User: How does a nanobody grip a surface where charged side chains and exposed backbone lie among nonpolar groups? That is the problem posed by this site on Rof, a bacterial transcriptional antiterminator.

Target: MVKEADGYQPIDCALHDELLARATLRRPVELSYLDEANEERTVRGRIVDVFARDRAEYLRLEGGLEVRLDKLTRLDGEKVR

Starting nanobody: QVQLVESGGGLVQAGGSLRLSCAASGISFSILTMAWYRQDPGKQRALVARIGLGGFADYDDSVKGRFTISRDNAKNTVHLQMNSLKPEDTAVYYCNATRLKGLAEYWGQGTQVTVSS

Modelled complex:
């Protein structure tokens, strides 16, 4: 029925709460994440959505970029992994 | 106890419209990703539309432009507006919720949609 995301590891609850708070406040954030080639990328923007898909959790930035939450490496300069 | 209750199904002629509703209780709607699935006899449930907390929707290609998913967080409801219905849209439609922080999944009982030619 639903395809599961490969290897998704749930993030800790504190980080999850910080992401939801930032999405609610609609303030720009800087985040770093590992892309599909496992290279770290950094982007700025507002989080416009947080959602579940295929047994994984994602955020969406303005502009359309989606980031799987377990690929995040930094939030506003602080390591989250 | 988490419950999802669908309504709005029924019989409609091709080209017509229906609006499905799903009411959620027993859990905060603000942590749910909501979706509609449909199931043809003898087949697995297939995604029709999904909507995240921020209101961004994704659709199966077969319904893009005809169906619209929406959510009302204040009323704990999600809707599927189905326009330009075709006989191929005949199915049981299920409301689905996936909880953030744990990915627990919940299903409604299903509502029958039948589109006659």
């Amino acid at each position: 029925m639903v395809k599961e995301a490969d290897g998704y590891q749930p993030i800790d609850c504190a980080l999850h709460d910080e992401l939801l708070a930032r999405a609610t406040l609609r303030r720009p954030v800087e985040l770093s994440y590992l892309d599909e080639a496992n290279e770290e990328r950094t982007v700025r923007g507002r989080i416009v959505d947080v959602f579940a898909r295929d047994r994984a959790e994602y955020l969406r930035l303005e502009g359309g970029l989606e980031v799987r939450l377990d690929k995040l490496t930094r939030l506003d300069g602080e390591k989250v992994r | 106890q988490v419950q999802l209750v669908e309504s709005g199904g029924g019989l409609v002629q091709a080209g017509g419209s229906l609006r499905l509703s799903c009411a959620a209780s027993g859990i905060s709607f603000s942590i749910l990703t909501m979706a509609w699935y449909r199931q043809d006899p003898g087949k697995q449930r297939a995604l029709v539309a999904r909507i995240g907390l921020g209101g961004f929707a994704d659709y199966d290609d077969s319904v893009k432009g005809r169906f619209t998913i929406s959510r009302d967080n204040a009323k704990n409801t999600v809707h599927l507006q189905m326009n330009s219905l075709k006989p191929e849209d005949t199915a049981v439609y299920y409301c689905n919720a996936t909880r953030l922080k744990g990915l627990a999944e919940y299903w409604g009982q299903g509502t029958q949609v039948t589109v006659s030619s």

Model: It has to cover nonpolar surface while giving partners to the polar groups it buries. The site includes a strand running through the target's D49, V50, F51 and A52, with helical residues and loops nearby. The nanobody meets it mainly through CDR2 and CDR3, and numbering is sequential along each chain.

All structures and outcomes here are predictions, with no measured affinities behind them. Each design is compared with the template, the best design up to that point.

User: What does L53K do in the nanobody's CDR2?

Model: Predicted binding is essentially unchanged. The leucine packs against the target's V50 and hydrogen-bonds through its backbone to D49 and V50. Lysine keeps the D49 bond, loses the V50 contacts and rests on the target's L20. Its long aliphatic stem may stand in for leucine. The starting sequence remains the template.

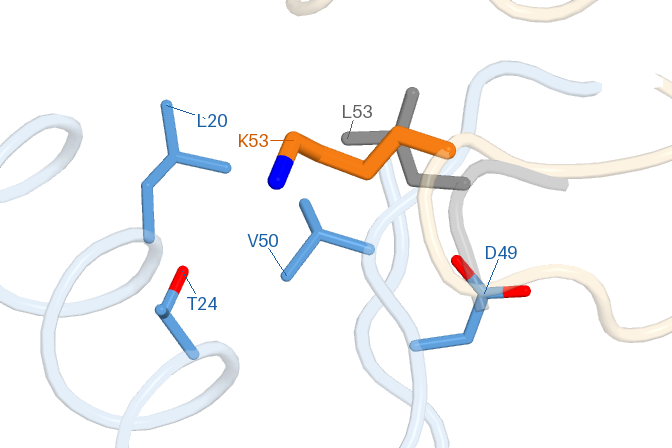
L53K near the target's L20, D49 and V50, with the old side chain gray, the new one orange and target residues blue. Dashes in these pictures mark polar contacts in a single prediction; the discussion ignores those that don't recur across predictions.

User: And L103V, in CDR3?

Model: Computed binding goes down sharply. The leucine lies against the target's Y8, R55, A56 and E57, and its backbone bonds to R55. The variant has no reliably placed complex, so its contacts are unknown, but valine may be too short for this patch. Leucine stays.

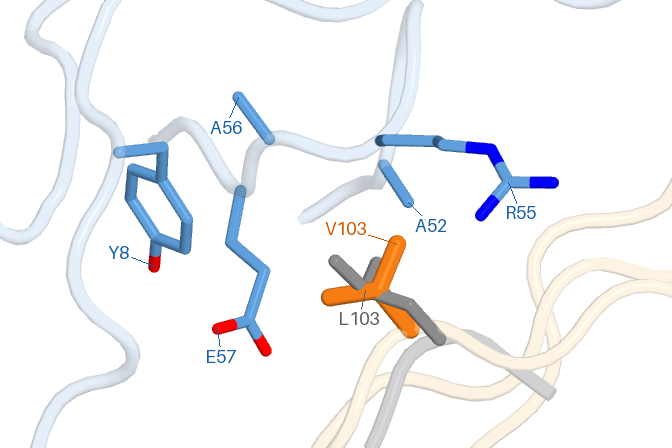
L103V beside the target's Y8, R55, A56 and E57.

User: How does K101T fare in the same loop?

Model: The predicted effect is negative, so it is set aside. The lysine packs on the target's H16, forms a salt bridge with D17 and bonds through its backbone to E57. Threonine lacks both the charge and the reach, which may matter in this template, although the variant's position on the target is uncertain.

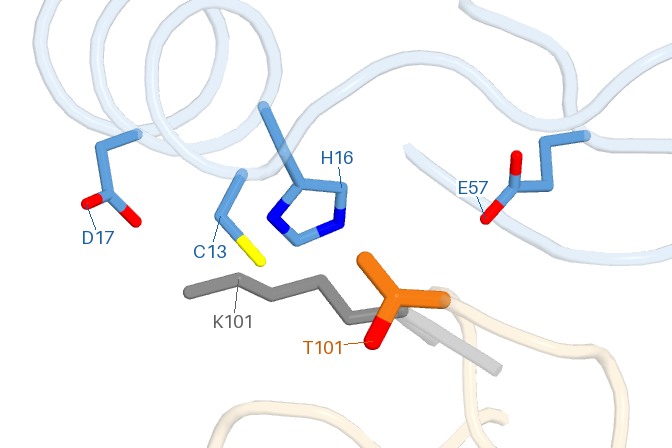
K101T with the target's H16, D17 and E57.

User: What about G52Y in CDR2?

Model: It is predicted to weaken binding greatly and is dropped. The glycine only grazes the target's D49, V50 and F51, and the tyrosine variant gives no dependable arrangement. Light contact need not mean spare room: glycine may be what lets the loop lie so close to the strand.

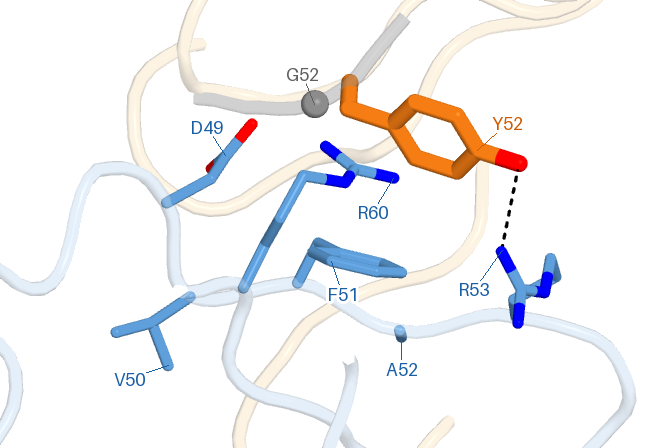
G52Y beside the target's D49, V50, F51 and A52.

User: What happens with G54I, further along that loop?

Model: Predicted binding is improved. The glycine offers only a backbone hydrogen bond to the target's D49. Isoleucine keeps it and packs against D49 and the helical A23, while the nanobody's G55 gains its own backbone bond to D49. The side chain appears to cover unused surface and may steady the loop around the aspartate. G54I joins the template.

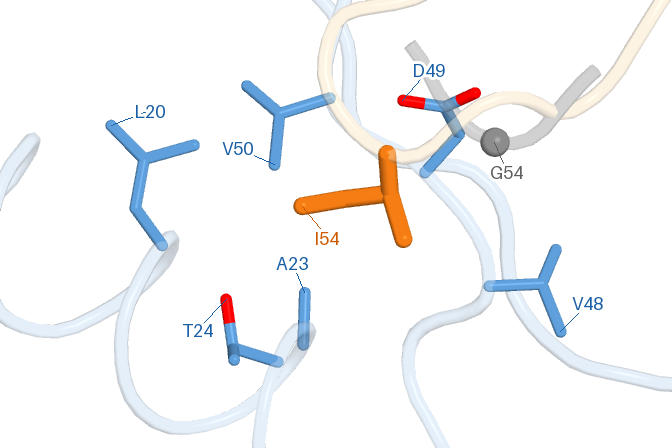
G54I among the target's L20, A23, V48 and D49.

User: On that template, what does F56L do?

Model: Computed binding goes down. This CDR2 phenylalanine lies across the target's V48, D49 and R60, with a backbone bond to D49. Leucine retains all but the V48 contact. It may fit the surface less well than a flat ring, though that lost contact need not be the cause. Phenylalanine is kept.

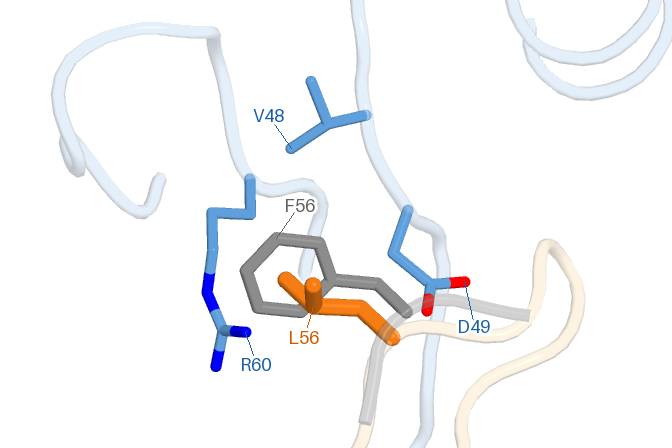
F56L against the target's V48, D49 and R60.

User: How about G52M?

Model: The predicted effect is strongly negative, and the template stands. Where glycine skims the target's strand, methionine leaves the complex without a trustworthy placement. It is more flexible than tyrosine, so the shared result suggests that added bulk is the difficulty.

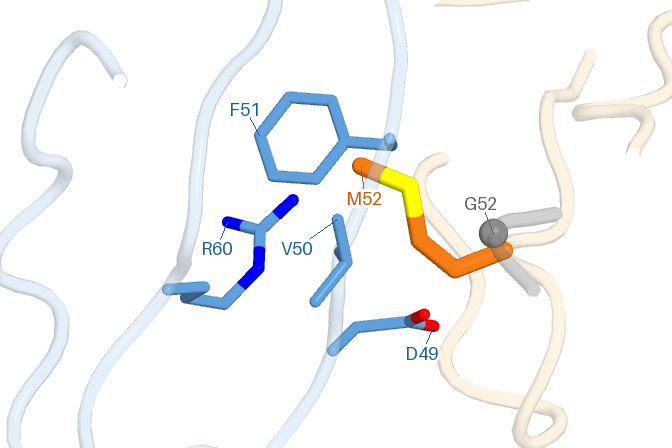
G52M laid onto the earlier design's pose, near the target's D49, V50 and F51.

User: What comes of L100R in CDR3?

Model: Computed binding goes up by a large margin. The leucine packs on the target's H16, V50, F51 and E57. Arginine gives up V50 and F51, still packs on H16 and E57, and adds a salt bridge to E57 and a hydrogen bond to the backbone of I11. Its stem seems to preserve useful packing while its charged tip finds partners that leucine cannot use.

Elsewhere, the nanobody's T33 now packs on the target's A52, its G52 backbone bonds to D49, and its I54 reaches L20. Its K101 lets go of H16 and D17. L100R is carried forward alongside G54I.

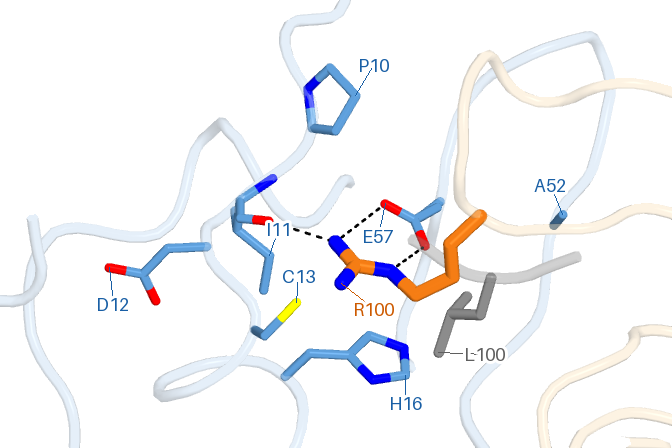
L100R with the target's I11, H16 and E57.

User: What is the effect of A104V in CDR3?

Model: Predicted binding is reduced, so alanine stays. Neither residue makes lasting contact with the target, and the contacts do not explain the result. An effect on the loop's own shape is possible.

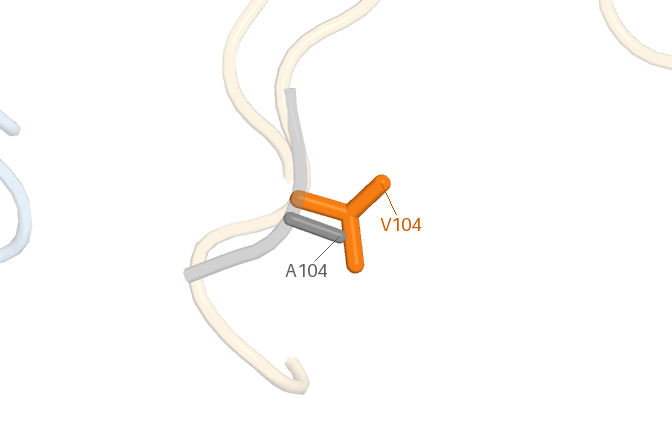
A104V, with no target residue close enough to be drawn.

User: And L53T?

Model: This substitution is predicted to weaken binding substantially and is not kept. In this template the leucine packs on the target's L20. Threonine preserves the backbone bonds to D49 and V50 and adds a bond to the V50 backbone, but loses the L20 packing, and the nanobody's G55 loses its bond to D49. Since lysine reached L20 and was tolerated earlier, side-chain length may count for more than an extra hydrogen bond.

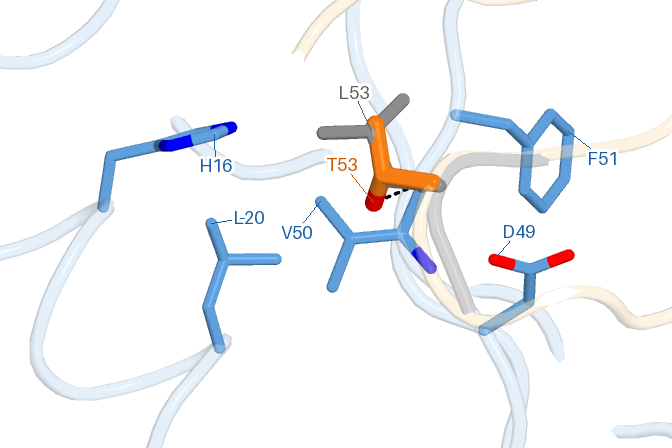
L53T near the target's L20, D49 and V50.

User: What does F56G do?

Model: Predicted binding is about unchanged, and the template stays as it is. Glycine keeps the backbone bond to the target's D49 but loses the packing on V48, D49 and R60, and the neighbouring G55 loses its D49 bond. The contacts do not explain why this is tolerated when leucine, on an earlier template, was not. The ring is apparently dispensable here.

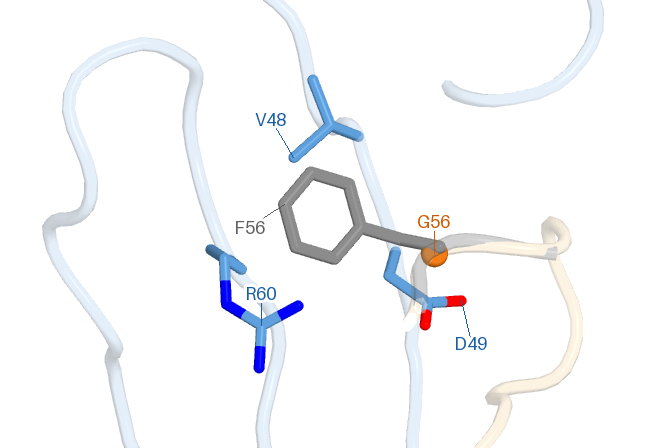
F56G beside the target's V48, D49 and R60.

User: How does T98L in CDR3 turn out?

Model: Computed binding goes down steeply, so threonine remains. Both residues pack on the target's A52. With leucine, the nanobody's R100 gains a hydrogen bond to H16, but its L103 comes away from E57. The larger side chain may displace the rest of the loop.

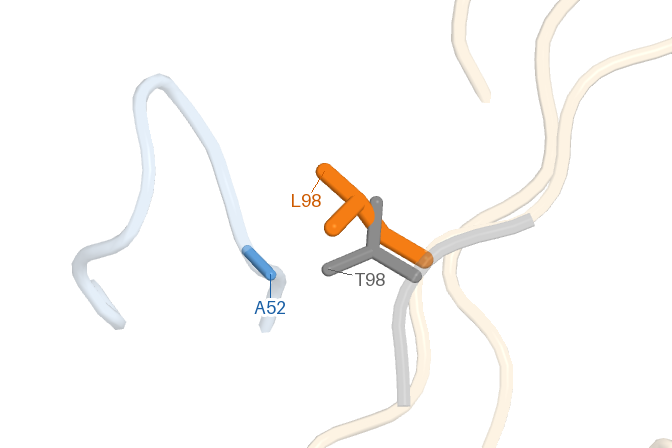
T98L next to the target's A52.

User: What about K101S?

Model: The predicted effect is roughly neutral, and it is not adopted. Neither lysine nor serine holds a persistent target contact here, though the nanobody's R100 gains a hydrogen bond to H16. Threonine at this position was costly when the lysine still paired with the target's D17. That salt bridge disappeared with L100R, which may explain the different outcome.

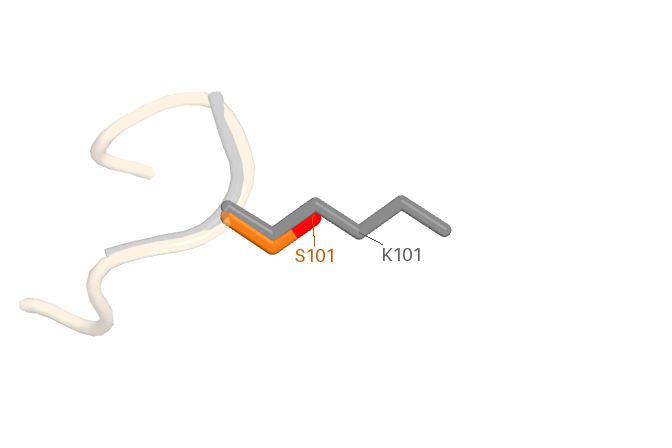
K101S, with no target residue near enough to be shown.

User: And L103R?

Model: Predicted binding is greatly reduced. Leucine packs against the target's Y8, R55, A56 and E57, whereas arginine only brushes R55. A positive charge may be unwelcome beside that target arginine, and the snug nonpolar fit is lost as well. Leucine is retained.

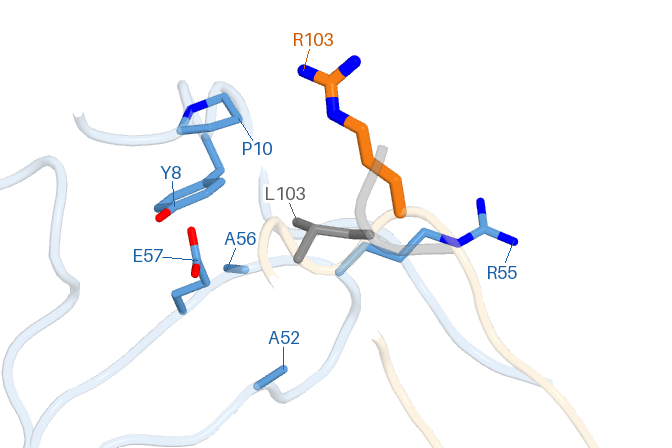
L103R near the target's Y8, R55, A56 and E57.

User: What happens with F56K?

Model: The predicted effect is large and negative, so the template stands. Lysine still touches the target's V48 but loses the packing on D49 and R60, and its backbone bonds to R60 instead of D49. The nanobody's T33 and R50 gain contact with the target's F51, hinting at a shifted fit. Because glycine was tolerated, lost packing alone is an unlikely cause. A positive charge near R60, or the lost D49 bond, is more plausible.

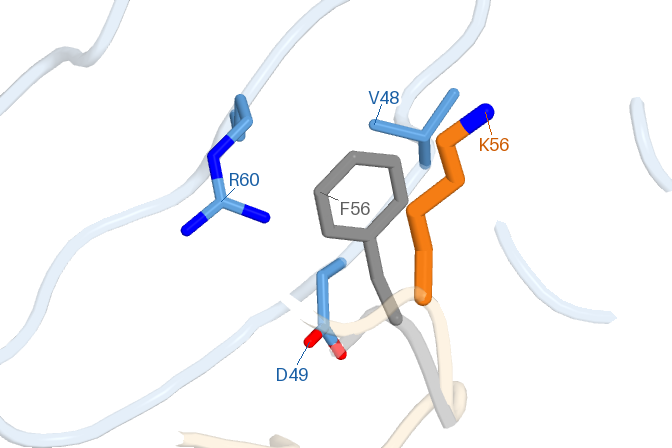
F56K with the target's V48, D49 and R60.

User: What does L103V do now that the template carries G54I+L100R?

Model: Again it is predicted to weaken binding severely and is dropped. Valine makes only glancing contact with the target's R55, giving up leucine's packing on Y8, A56 and E57. With the arginine result, this suggests that the patch needs both nonpolar character and leucine's reach.

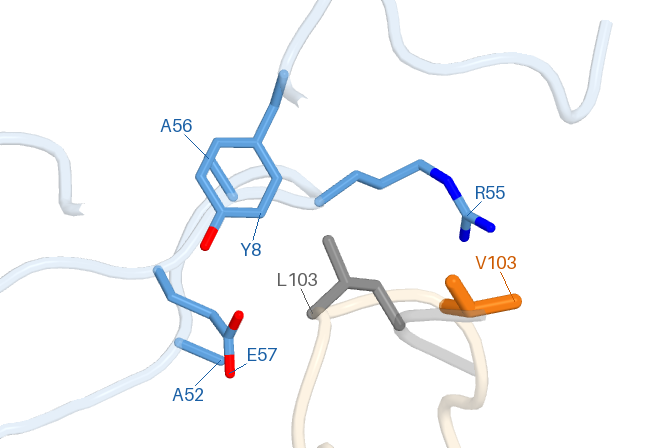
L103V in the G54I+L100R template, by the target's Y8, R55, A56 and E57.

User: How does T98M fare?

Model: Computed binding goes down a long way, and threonine stays. Methionine packs on the target's A52 just as threonine does, but the nanobody's L103 loses contact with A56. Both larger residues tried at position 98 disturb L103, so a compact side chain probably helps CDR3 seat itself.

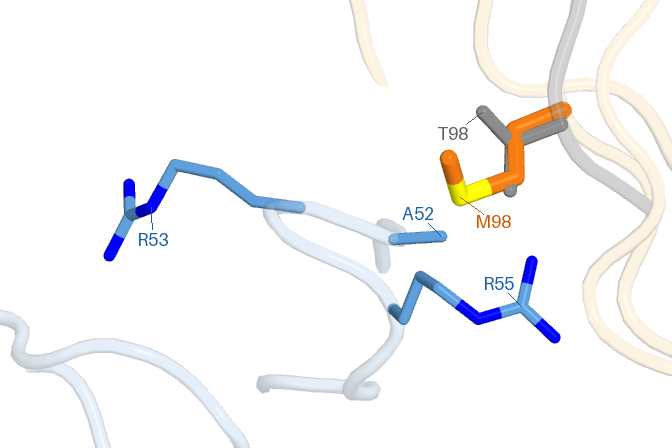
T98M near the target's A52, R53 and R55.

User: What about D58S in CDR2?

Model: Predicted binding is markedly reduced, so it is not kept. The aspartate forms a salt bridge with the target's R60, while serine makes no stable contact. Losing that charge pair is the likely cause, since a short, neutral hydroxyl side chain cannot replace it.

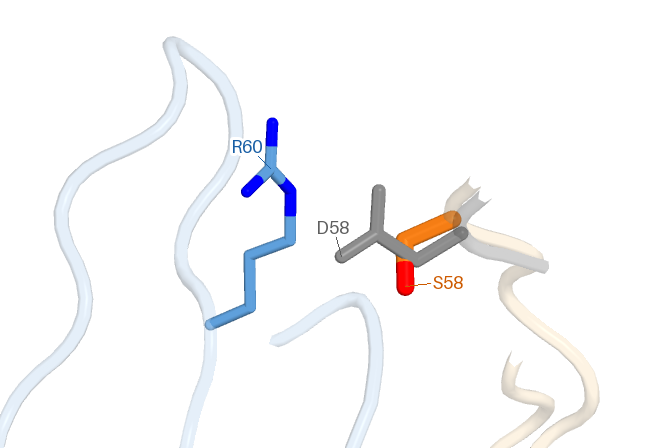
D58S opposite the target's R60.

User: And G52F?

Model: The predicted effect is heavily negative, and glycine stays. In this template its backbone bonds to the target's D49, while the phenylalanine variant cannot be placed with any certainty. As with tyrosine and methionine, the side chain probably crowds the strand or disrupts the loop's shape.

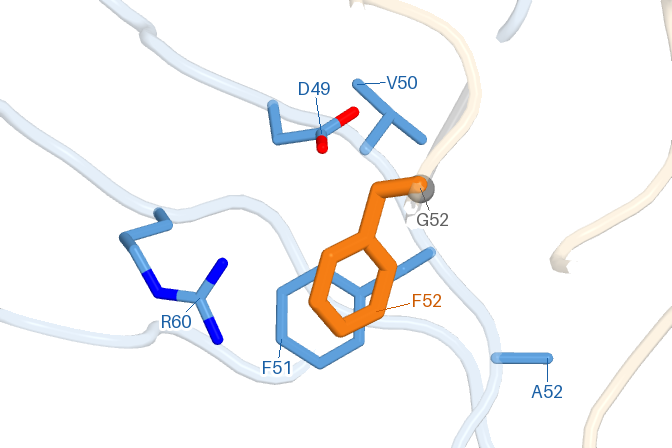
G52F laid onto the earlier design's pose, beside the target's D49, V50, F51 and A52.

User: Which design is best overall?

Model: G54I+L100R. Its predicted binding is greatly improved over the start, and its interface is modelled with confidence.

Final nanobody: QVQLVESGGGLVQAGGSLRLSCAASGISFSILTMAWYRQDPGKQRALVARIGLIGFADYDDSVKGRFTISRDNAKNTVHLQMNSLKPEDTAVYYCNATRRKGLAEYWGQGTQVTVSS

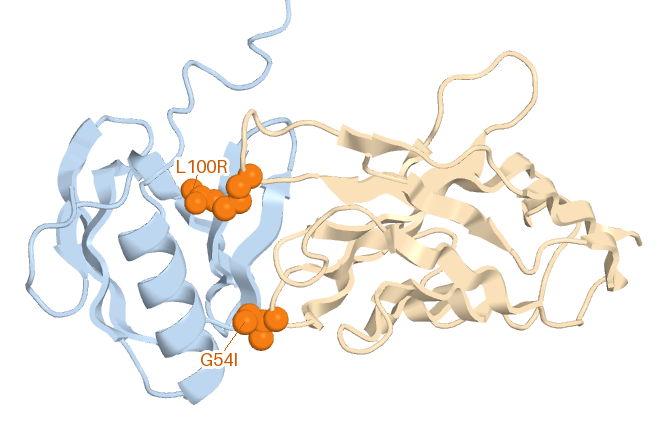
The whole final complex, with the target pale blue, the nanobody pale orange and the side chains that differ from the start as orange spheres.

User: So what does this target want from a binder?

Model: The predictions favor a CDR2 whose backbone, from position 52 through 56, gathers around the target's D49. They favor glycine at 52, a side chain at 53 long enough to reach the target's L20, and isoleucine at 54 to cover L20 and A23. An aspartate at 58 pairs with the target's R60. Position 56 accepts phenylalanine or glycine, while leucine and especially lysine fare worse.

In CDR3, they favor compact threonine at 98 against the target's A52, arginine at 100 to engage E57 and the I11 backbone, and leucine at 103 on the patch formed by Y8, R55, A56 and E57. With R100 present, position 101 tolerates serine, and alanine is preferred to valine at 104.

The things to avoid are bulk at nanobody positions 52 and 98, short branched side chains at 53 and 103, loss of the negative charge at 58, and positive charges at 56 and 103, which face the target's own arginines.